Engineer: A tryptophan sits in a loop at this site on the target, a DUF2769 domain-containing protein from Methanobacterium. Its sequence is: MGKVDYTLENMLKCTCGKCPVQSYNACFKERTGKIQKMEAKGVDTVSLLEPEEFPWLYCATCKATCSNFSFEEECVCKDCDVWKENDLKENNPTKYYCRDGKAR

The starting nanobody is: QVQLQESGGGLVQPGGSLRLSCSASGSTSNIRLMGWYRQALGKQRELVANIIFGLLPRYIDSVKGRFTISRDNAKNMVYLQMNSLKPEDTAVYFCNAISLNSYRVGVLDNYWGQGTQVTVSS

Backbone model:
Amino acid sequence: MGKVDYTLENMLKCTCGKCPVQSYNACFKERTGKIQKMEAKGVDTVSLLEPEEFPWLYCATCKATCSNFSFEEECVCKDCDVWKENDLKENNPTKYYCRDGKAR
Amino acid sequence: QVQLQESGGGLVQPGGSLRLSCSASGSTSNIRLMGWYRQALGKQRELVANIIFGLLPRYIDSVKGRFTISRDNAKNMVYLQMNSLKPEDTAVYFCNAISLNSYRVGVLDNYWGQGTQVTVSS
């Protein structure tokens, strides 16, 4: 049972796209580029792809499928409104959901 | 605060094309979604298309395949390319932006342009 709902509102509040843990990673960049390319060709990626295939809102979905993230970088969850609104400071895990999986 | 300005509307024959532009200015760094709504005379304003994070375009079924939304992040511009226009596309088209509020946790602010008229007529 997930602590955070997978919704458009939570997606719009999510800060994972700018997190230094993943944002400079080659796999992350390639995945976002692939999604952009599919969308430019008229593919409805939200209907086609599972929530877990998007590189955002890991606290609601599951750990990232990209490897070689920079986990030595500071996770930005403490600055994320989704994290704050759902009281994830007291949760397990408390941050780095891209490494450890969704909030429970 | 975000200010939005539309341009590109006009009169066109059925089957024709128009390209709408929307310029965003002000506090634009927290914009998470931009889009286009339209309002025909006597009807409620309806979503046409939006683009999330400048990456994920979404369309209502009646315009899918005919309209294309895109964003130029460097210029804070969003575009709506409208092809194969039909009389039922006649409406005032409004640019929309959703921004994450910097002061209030969990608050999304909604901004609107003044609108641009699109008329599709024989």

How do they meet?

Analyst: Every structure and binding verdict here is computed, not measured. Numbering runs sequentially along each chain, not by an antibody scheme. That tryptophan, target Trp56, lies against the binder's CDR2. CDR1 and CDR3 gather around target Leu12 and Lys13, in a helix, and CDR3 also reaches target Asp81 and Lys84.

Engineer: The first trial is Gly106Leu in CDR3. The glycine's backbone hydrogen-bonds to target Lys13 and Asp81. What happens?

Analyst: The edit is expected to reduce affinity greatly, and no reliable binding pose emerges. Glycine fits tight spaces and allows unusual backbone angles, either of which those bonds may require.

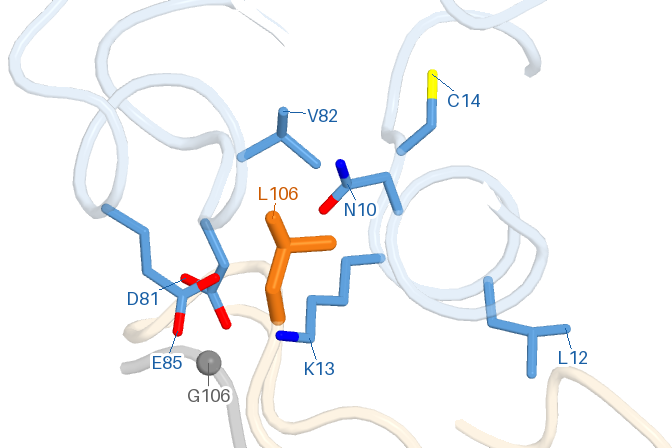
Gly106Leu overlaid on the earlier pose near target Lys13 and Asp81, with the old side chain gray, the new one orange and target residues blue. In every panel, a dashed line is a polar contact in that particular model; the discussion ignores those that don't recur across predictions.

Engineer: What about Gly106Gln, a polar replacement for the same hydrogen-bonding glycine?

Analyst: It is also a far poorer predicted binder, with no dependable pose. Polarity doesn't help, which suggests the trouble is size or backbone shape.

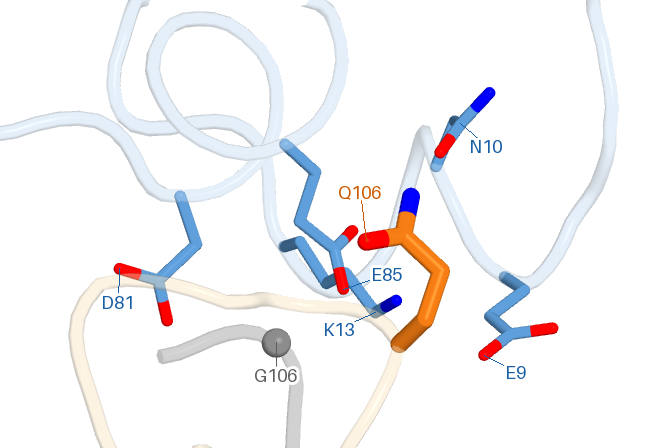
Gly106Gln overlaid near target Lys13, Asp81 and Glu85.

Engineer: In CDR2, the binder's Pro57 rests against target Glu39. How does Pro57Trp fare?

Analyst: It is expected to enhance affinity and becomes the running best. The tryptophan lies against target Gln36 and Glu39, with a backbone hydrogen bond to the latter. The broad ring probably covers more of that helix, and replacing proline frees a backbone NH. Nearby, binder Tyr59 reaches target Gly42, while binder Phe53 loses its contacts with target Met11 and Leu12.

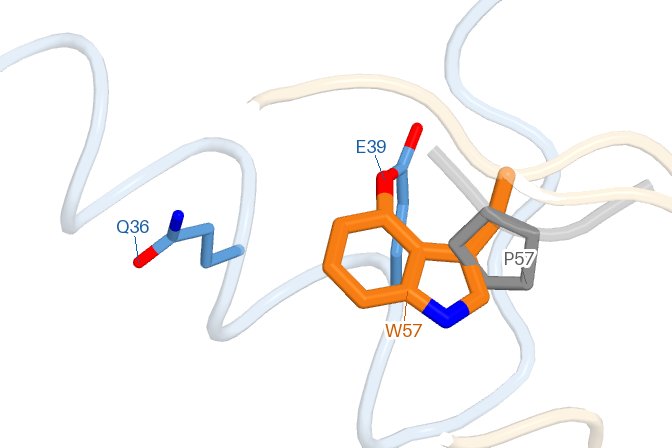
Pro57Trp with target Gln36 and Glu39.

Engineer: Arg32 in CDR1 touches target Leu12 and hydrogen-bonds to the backbone of target Leu12 and Cys14. What does Arg32Ile do?

Analyst: Predicted affinity drops sharply, and the complex has no trustworthy pose. Arginine can donate hydrogen bonds to exposed carbonyls at the end of a helix. Isoleucine's side chain cannot, so an anchor is probably lost.

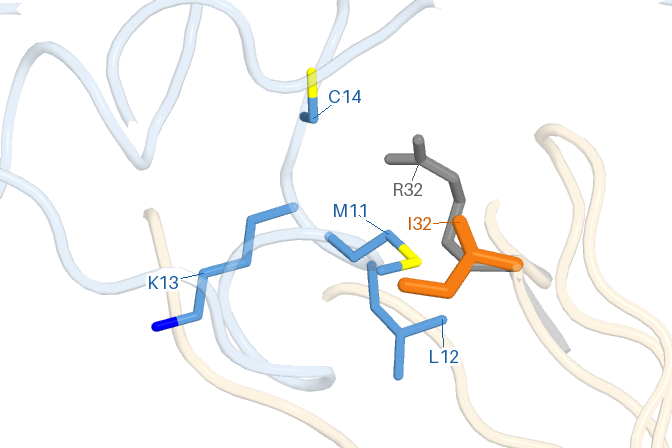
Arg32Ile overlaid near target Leu12 and Cys14.

Engineer: And Gly54Trp in CDR2, where the glycine only grazes target Gln36?

Analyst: Expected affinity is about unchanged, so the edit isn't kept. The tryptophan also just brushes target Gln36. Binder Phe53 regains target Met11 and Leu12, but binder Trp57 loses target Gln36, among other shifts that may cancel out.

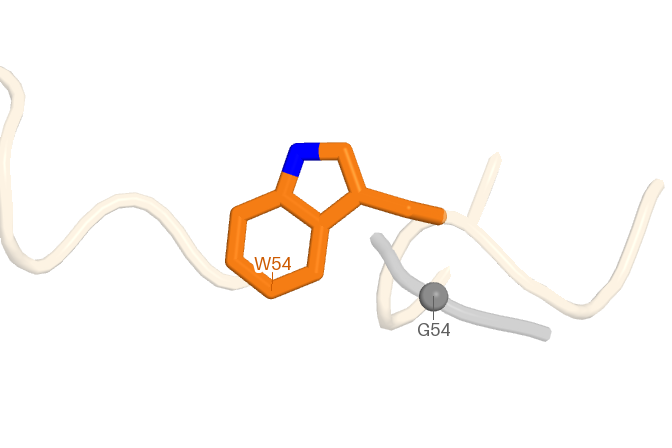
Gly54Trp, with the old binder overlaid on the new pose.

Engineer: Suppose Gly54Trp comes with Phe53Asn. In the running best, Phe53 has no consistent target contact and Gly54 skims target Gln36.

Analyst: The pair makes a better predicted binder, and both edits carry forward. Asn53 hydrogen-bonds to the backbone of target Met11 and touches target Trp56. Trp54 makes a backbone hydrogen bond with target Gln36, and binder Leu55 settles against target Ile35 and Gln36. Since Gly54Trp alone is neutral, the asparagine's bond probably makes the difference, though it may need the tryptophan beside it.

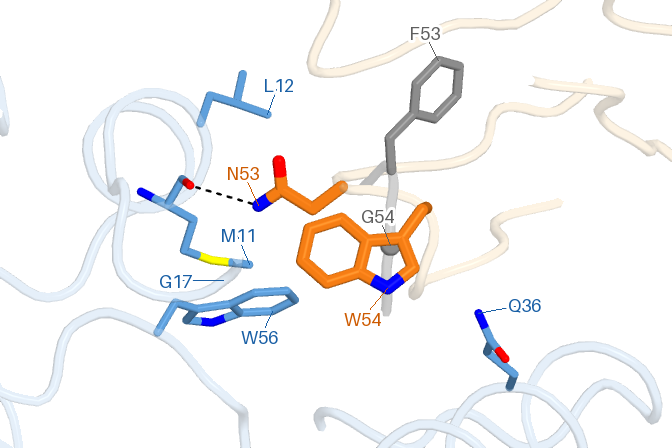
Phe53Asn and Gly54Trp with target Met11, Gln36 and Trp56.

Engineer: Ser29 in CDR1 makes only glancing contact with target Lys18. How does Ser29Asp compare?

Analyst: It is expected to reduce affinity substantially. Despite its opposite charge, the aspartate still hardly meets that lysine. Over in CDR2, Asn53 loses target Trp56, and Leu55 loses target Ile35 and Pro55. The binder may shift, but the local contacts don't explain why.

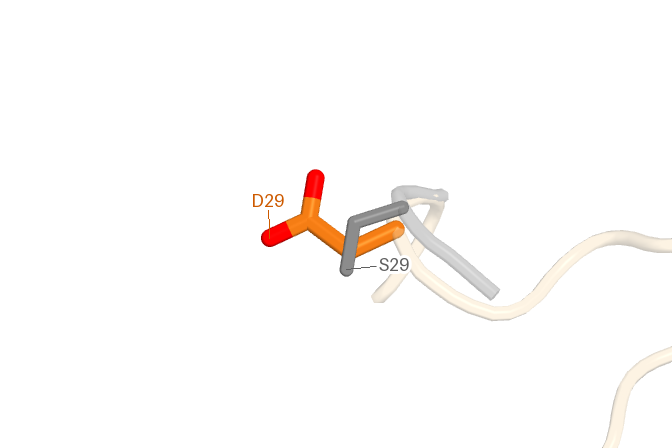
Ser29Asp on the binder, with no target residue close enough to draw.

Engineer: Next is Gly106Gln with Leu108Ser. Gly106 has its backbone bonds to target Lys13 and Asp81, and Leu108 lies against target Glu9, Leu12 and Lys13.

Analyst: This is a much poorer predicted binder, lacking a credible pose. Serine would give up nonpolar surface, but Gly106Gln alone has the same effect on the starting design, so the serine's share is unknown.

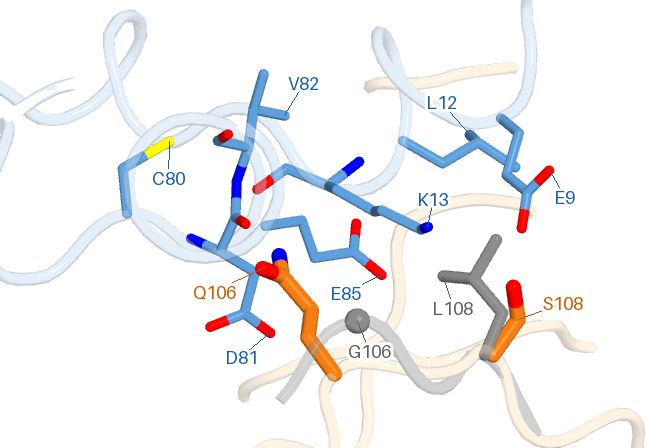
Gly106Gln and Leu108Ser overlaid near target Glu9, Leu12, Lys13 and Asp81.

Engineer: What of Gly106Lys, putting a positive charge where the glycine bonds to target Lys13 and Asp81?

Analyst: A large reduction in affinity is expected, again without a reliable pose. The nearby acid doesn't rescue it. Nonpolar, polar and charged replacements all behave alike, so this spot probably needs glycine's smallness or flexibility.

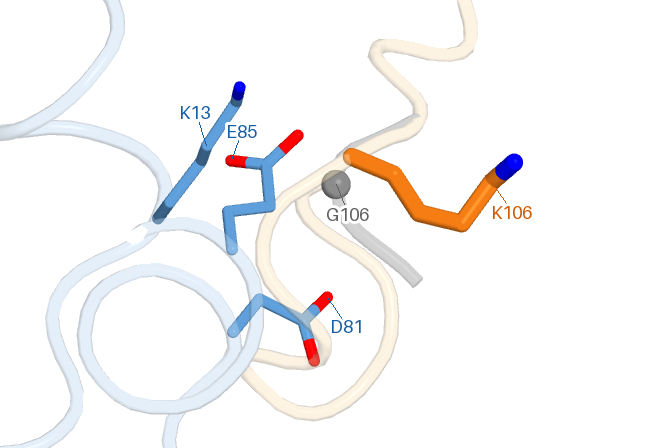
Gly106Lys overlaid near target Lys13, Asp81 and Glu85.

Engineer: Ser99 in CDR3 has no lasting contact with the target. What follows from Ser99Ala?

Analyst: The variant is a far poorer predicted binder, and its placement becomes uncertain. Interface contacts can't account for that. The serine's hydroxyl may help hold CDR3 in shape.

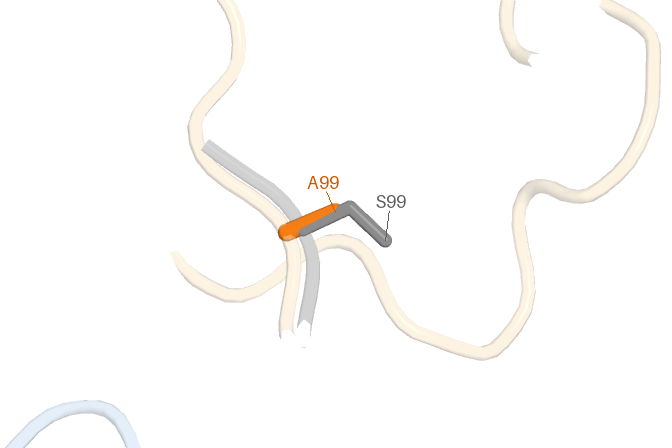
Ser99Ala overlaid on the earlier pose, with no target residue close enough to draw.

Engineer: Its neighbor Leu100 leans on target Lys13. And Leu100Gln?

Analyst: That edit is expected to reduce affinity markedly, leaving no convincing pose. Lysine has a long hydrocarbon stem below its charge, and leucine probably covers it better than a polar amide can.

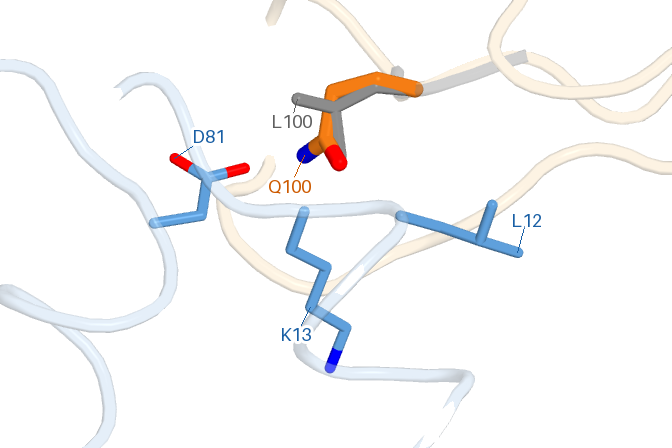
Leu100Gln overlaid near target Leu12, Lys13 and Asp81.

Engineer: Back at Ser29, with its faint touch on target Lys18, what does Ser29Glu give?

Analyst: A poorer predicted binder, though the loss is smaller than with aspartate. Glu29 gains a backbone hydrogen bond with target Lys18, but no salt bridge. Both acids may suit this loop less than a small neutral residue, although the contacts leave the cause open.

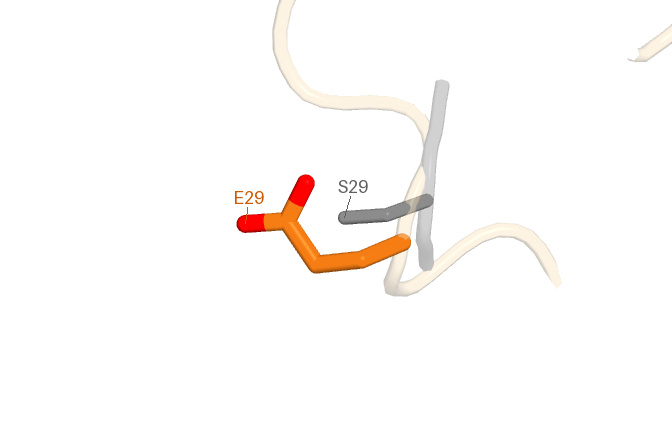
Ser29Glu on the binder, with no target residue close enough to draw.

Engineer: In CDR2, Leu56 touches target Glu39, Val46 and Trp56. How does Leu56Ala turn out?

Analyst: It is expected to enhance affinity and is the new running best. The alanine tucks against target Phe54 and Trp56. Binder Trp57 gives up its hydrogen bond to target Glu39, but gains contact with target Ile35 and bonds to target Thr45, including backbone to backbone. The smaller side chain seems to let its neighbor sit closer.

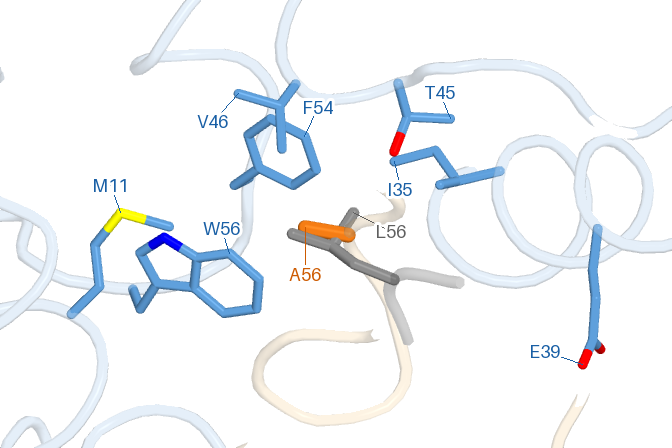
Leu56Ala with target Ile35, Thr45, Val46, Phe54 and Trp56.

Engineer: Now take Ala56Leu with Trp57Ala. Ala56 touches target Phe54 and Trp56. Trp57 covers target Ile35, Gln36, Glu39 and Thr45, and pairs its backbone with target Thr45 and Val46.

Analyst: Together they are expected to reduce affinity greatly. Leu56 touches target Val46, Phe54 and Trp56. Ala57 makes backbone bonds with target Glu39 and Thr45, but the ring's packing is gone, and framework Ser70 and Arg71 lose target Glu39. Restoring leucine undoes the previous gain, and losing the ring likely adds to the cost.

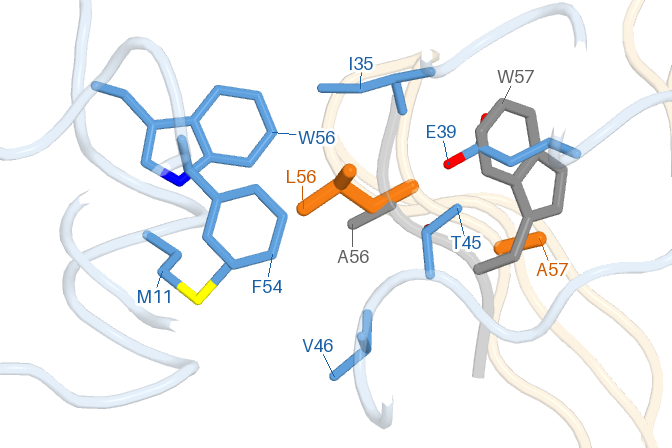
Ala56Leu and Trp57Ala with target Ile35, Glu39, Thr45 and Trp56.

Engineer: Arg32 still touches target Leu12 and bonds to the backbone there and at Cys14, with target Lys18's like charge close by. What about Arg32Leu?

Analyst: It yields a much poorer predicted binder with no settled pose. Any relief from repulsion appears to count for less than the lost hydrogen bonds.

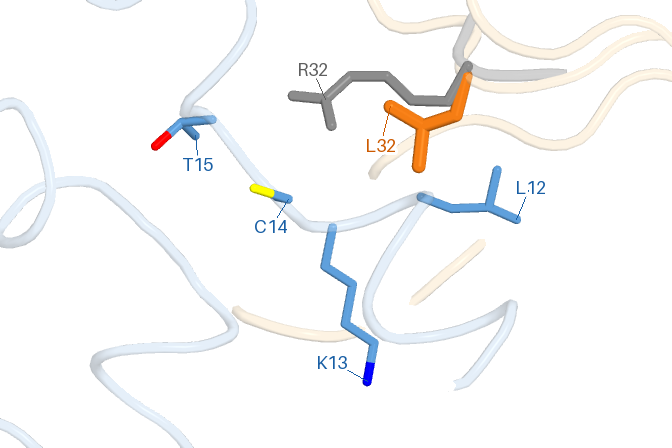
Arg32Leu overlaid near target Leu12, Cys14 and Thr15.

Engineer: Asn53 bonds to the backbone of target Met11 and touches target Trp56. How does Asn53Ile do?

Analyst: Affinity is expected to fall steeply. Ile53 finds no stable contact, and binder Leu55 loses target Thr32, Ile35 and Gln36. Like phenylalanine, isoleucine has no side-chain group for that bond, which probably helps position CDR2.

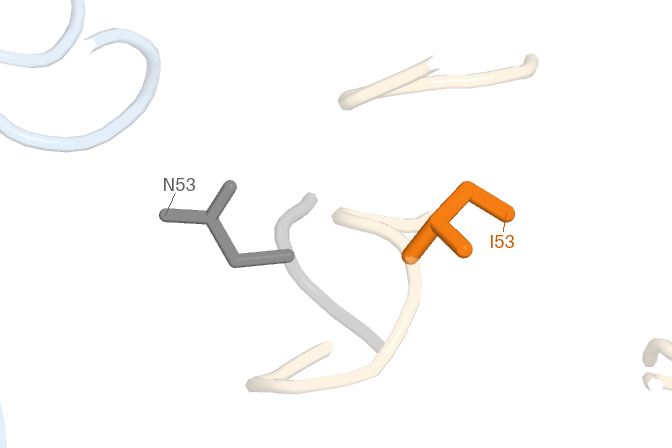
Asn53Ile, with the old binder overlaid on the new pose.

Engineer: And Arg32Ile on the current running best, where the arginine holds the backbone of target Leu12 and Cys14?

Analyst: Here too it is a far poorer predicted binder without a reliable pose. The remodelled CDR2 apparently cannot make up for the arginine's bonds.

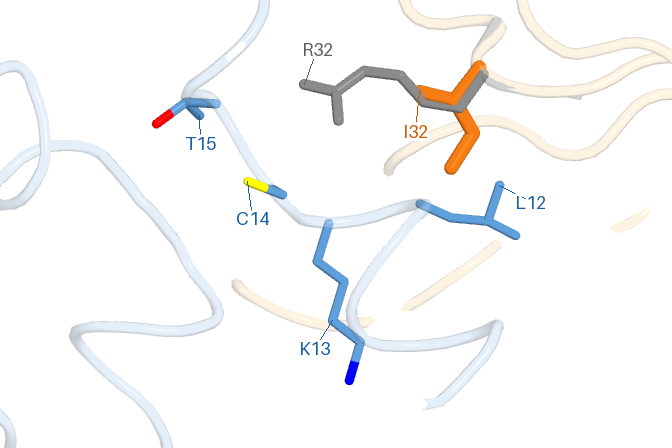
Arg32Ile overlaid near target Leu12, Lys13 and Cys14.

Engineer: Which design is best overall?

Analyst: The one carrying Phe53Asn, Gly54Trp, Leu56Ala and Pro57Trp, all in CDR2. It is a far better predicted binder than the start, with a confidently modelled interface. Its sequence is: QVQLQESGGGLVQPGGSLRLSCSASGSTSNIRLMGWYRQALGKQRELVANIINWLAWRYIDSVKGRFTISRDNAKNMVYLQMNSLKPEDTAVYFCNAISLNSYRVGVLDNYWGQGTQVTVSS

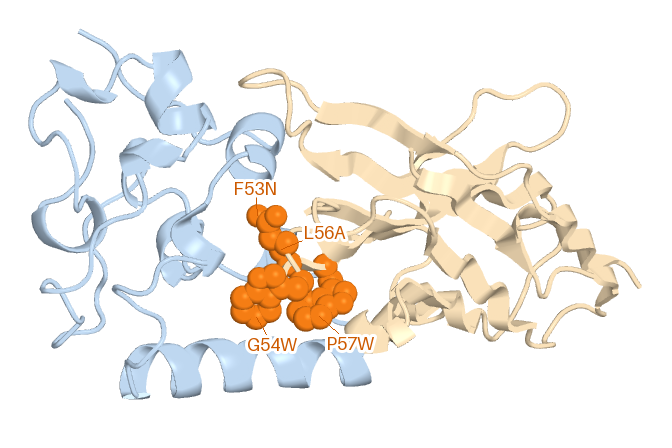
The final complex, with the target pale blue, the binder pale orange and the changed side chains as orange spheres.

Engineer: What does this target want from a binder?

Analyst: The predictions favor hydrogen bonds to its backbone, surrounded by close nonpolar packing. Binder Arg32 and Asn53 supply side-chain bonds to target Met11, Leu12 and Cys14. CDR3 is best with glycine at 106, bonding to target Lys13 and Asp81, and leucine at 100 against that lysine.

In CDR2, they favor a small residue at 56 against target Phe54 and Trp56, then a large aromatic at 57 along target Ile35, Gln36 and Glu39. Binder Leu55 adds packing there, while Trp54 shows no benefit alone.

They argue against nonpolar replacements at binder positions 32 and 53, bulk at 106, glutamine at 100 and acids at 29. They also favor keeping Ser99, even though it makes no steady contact with the target.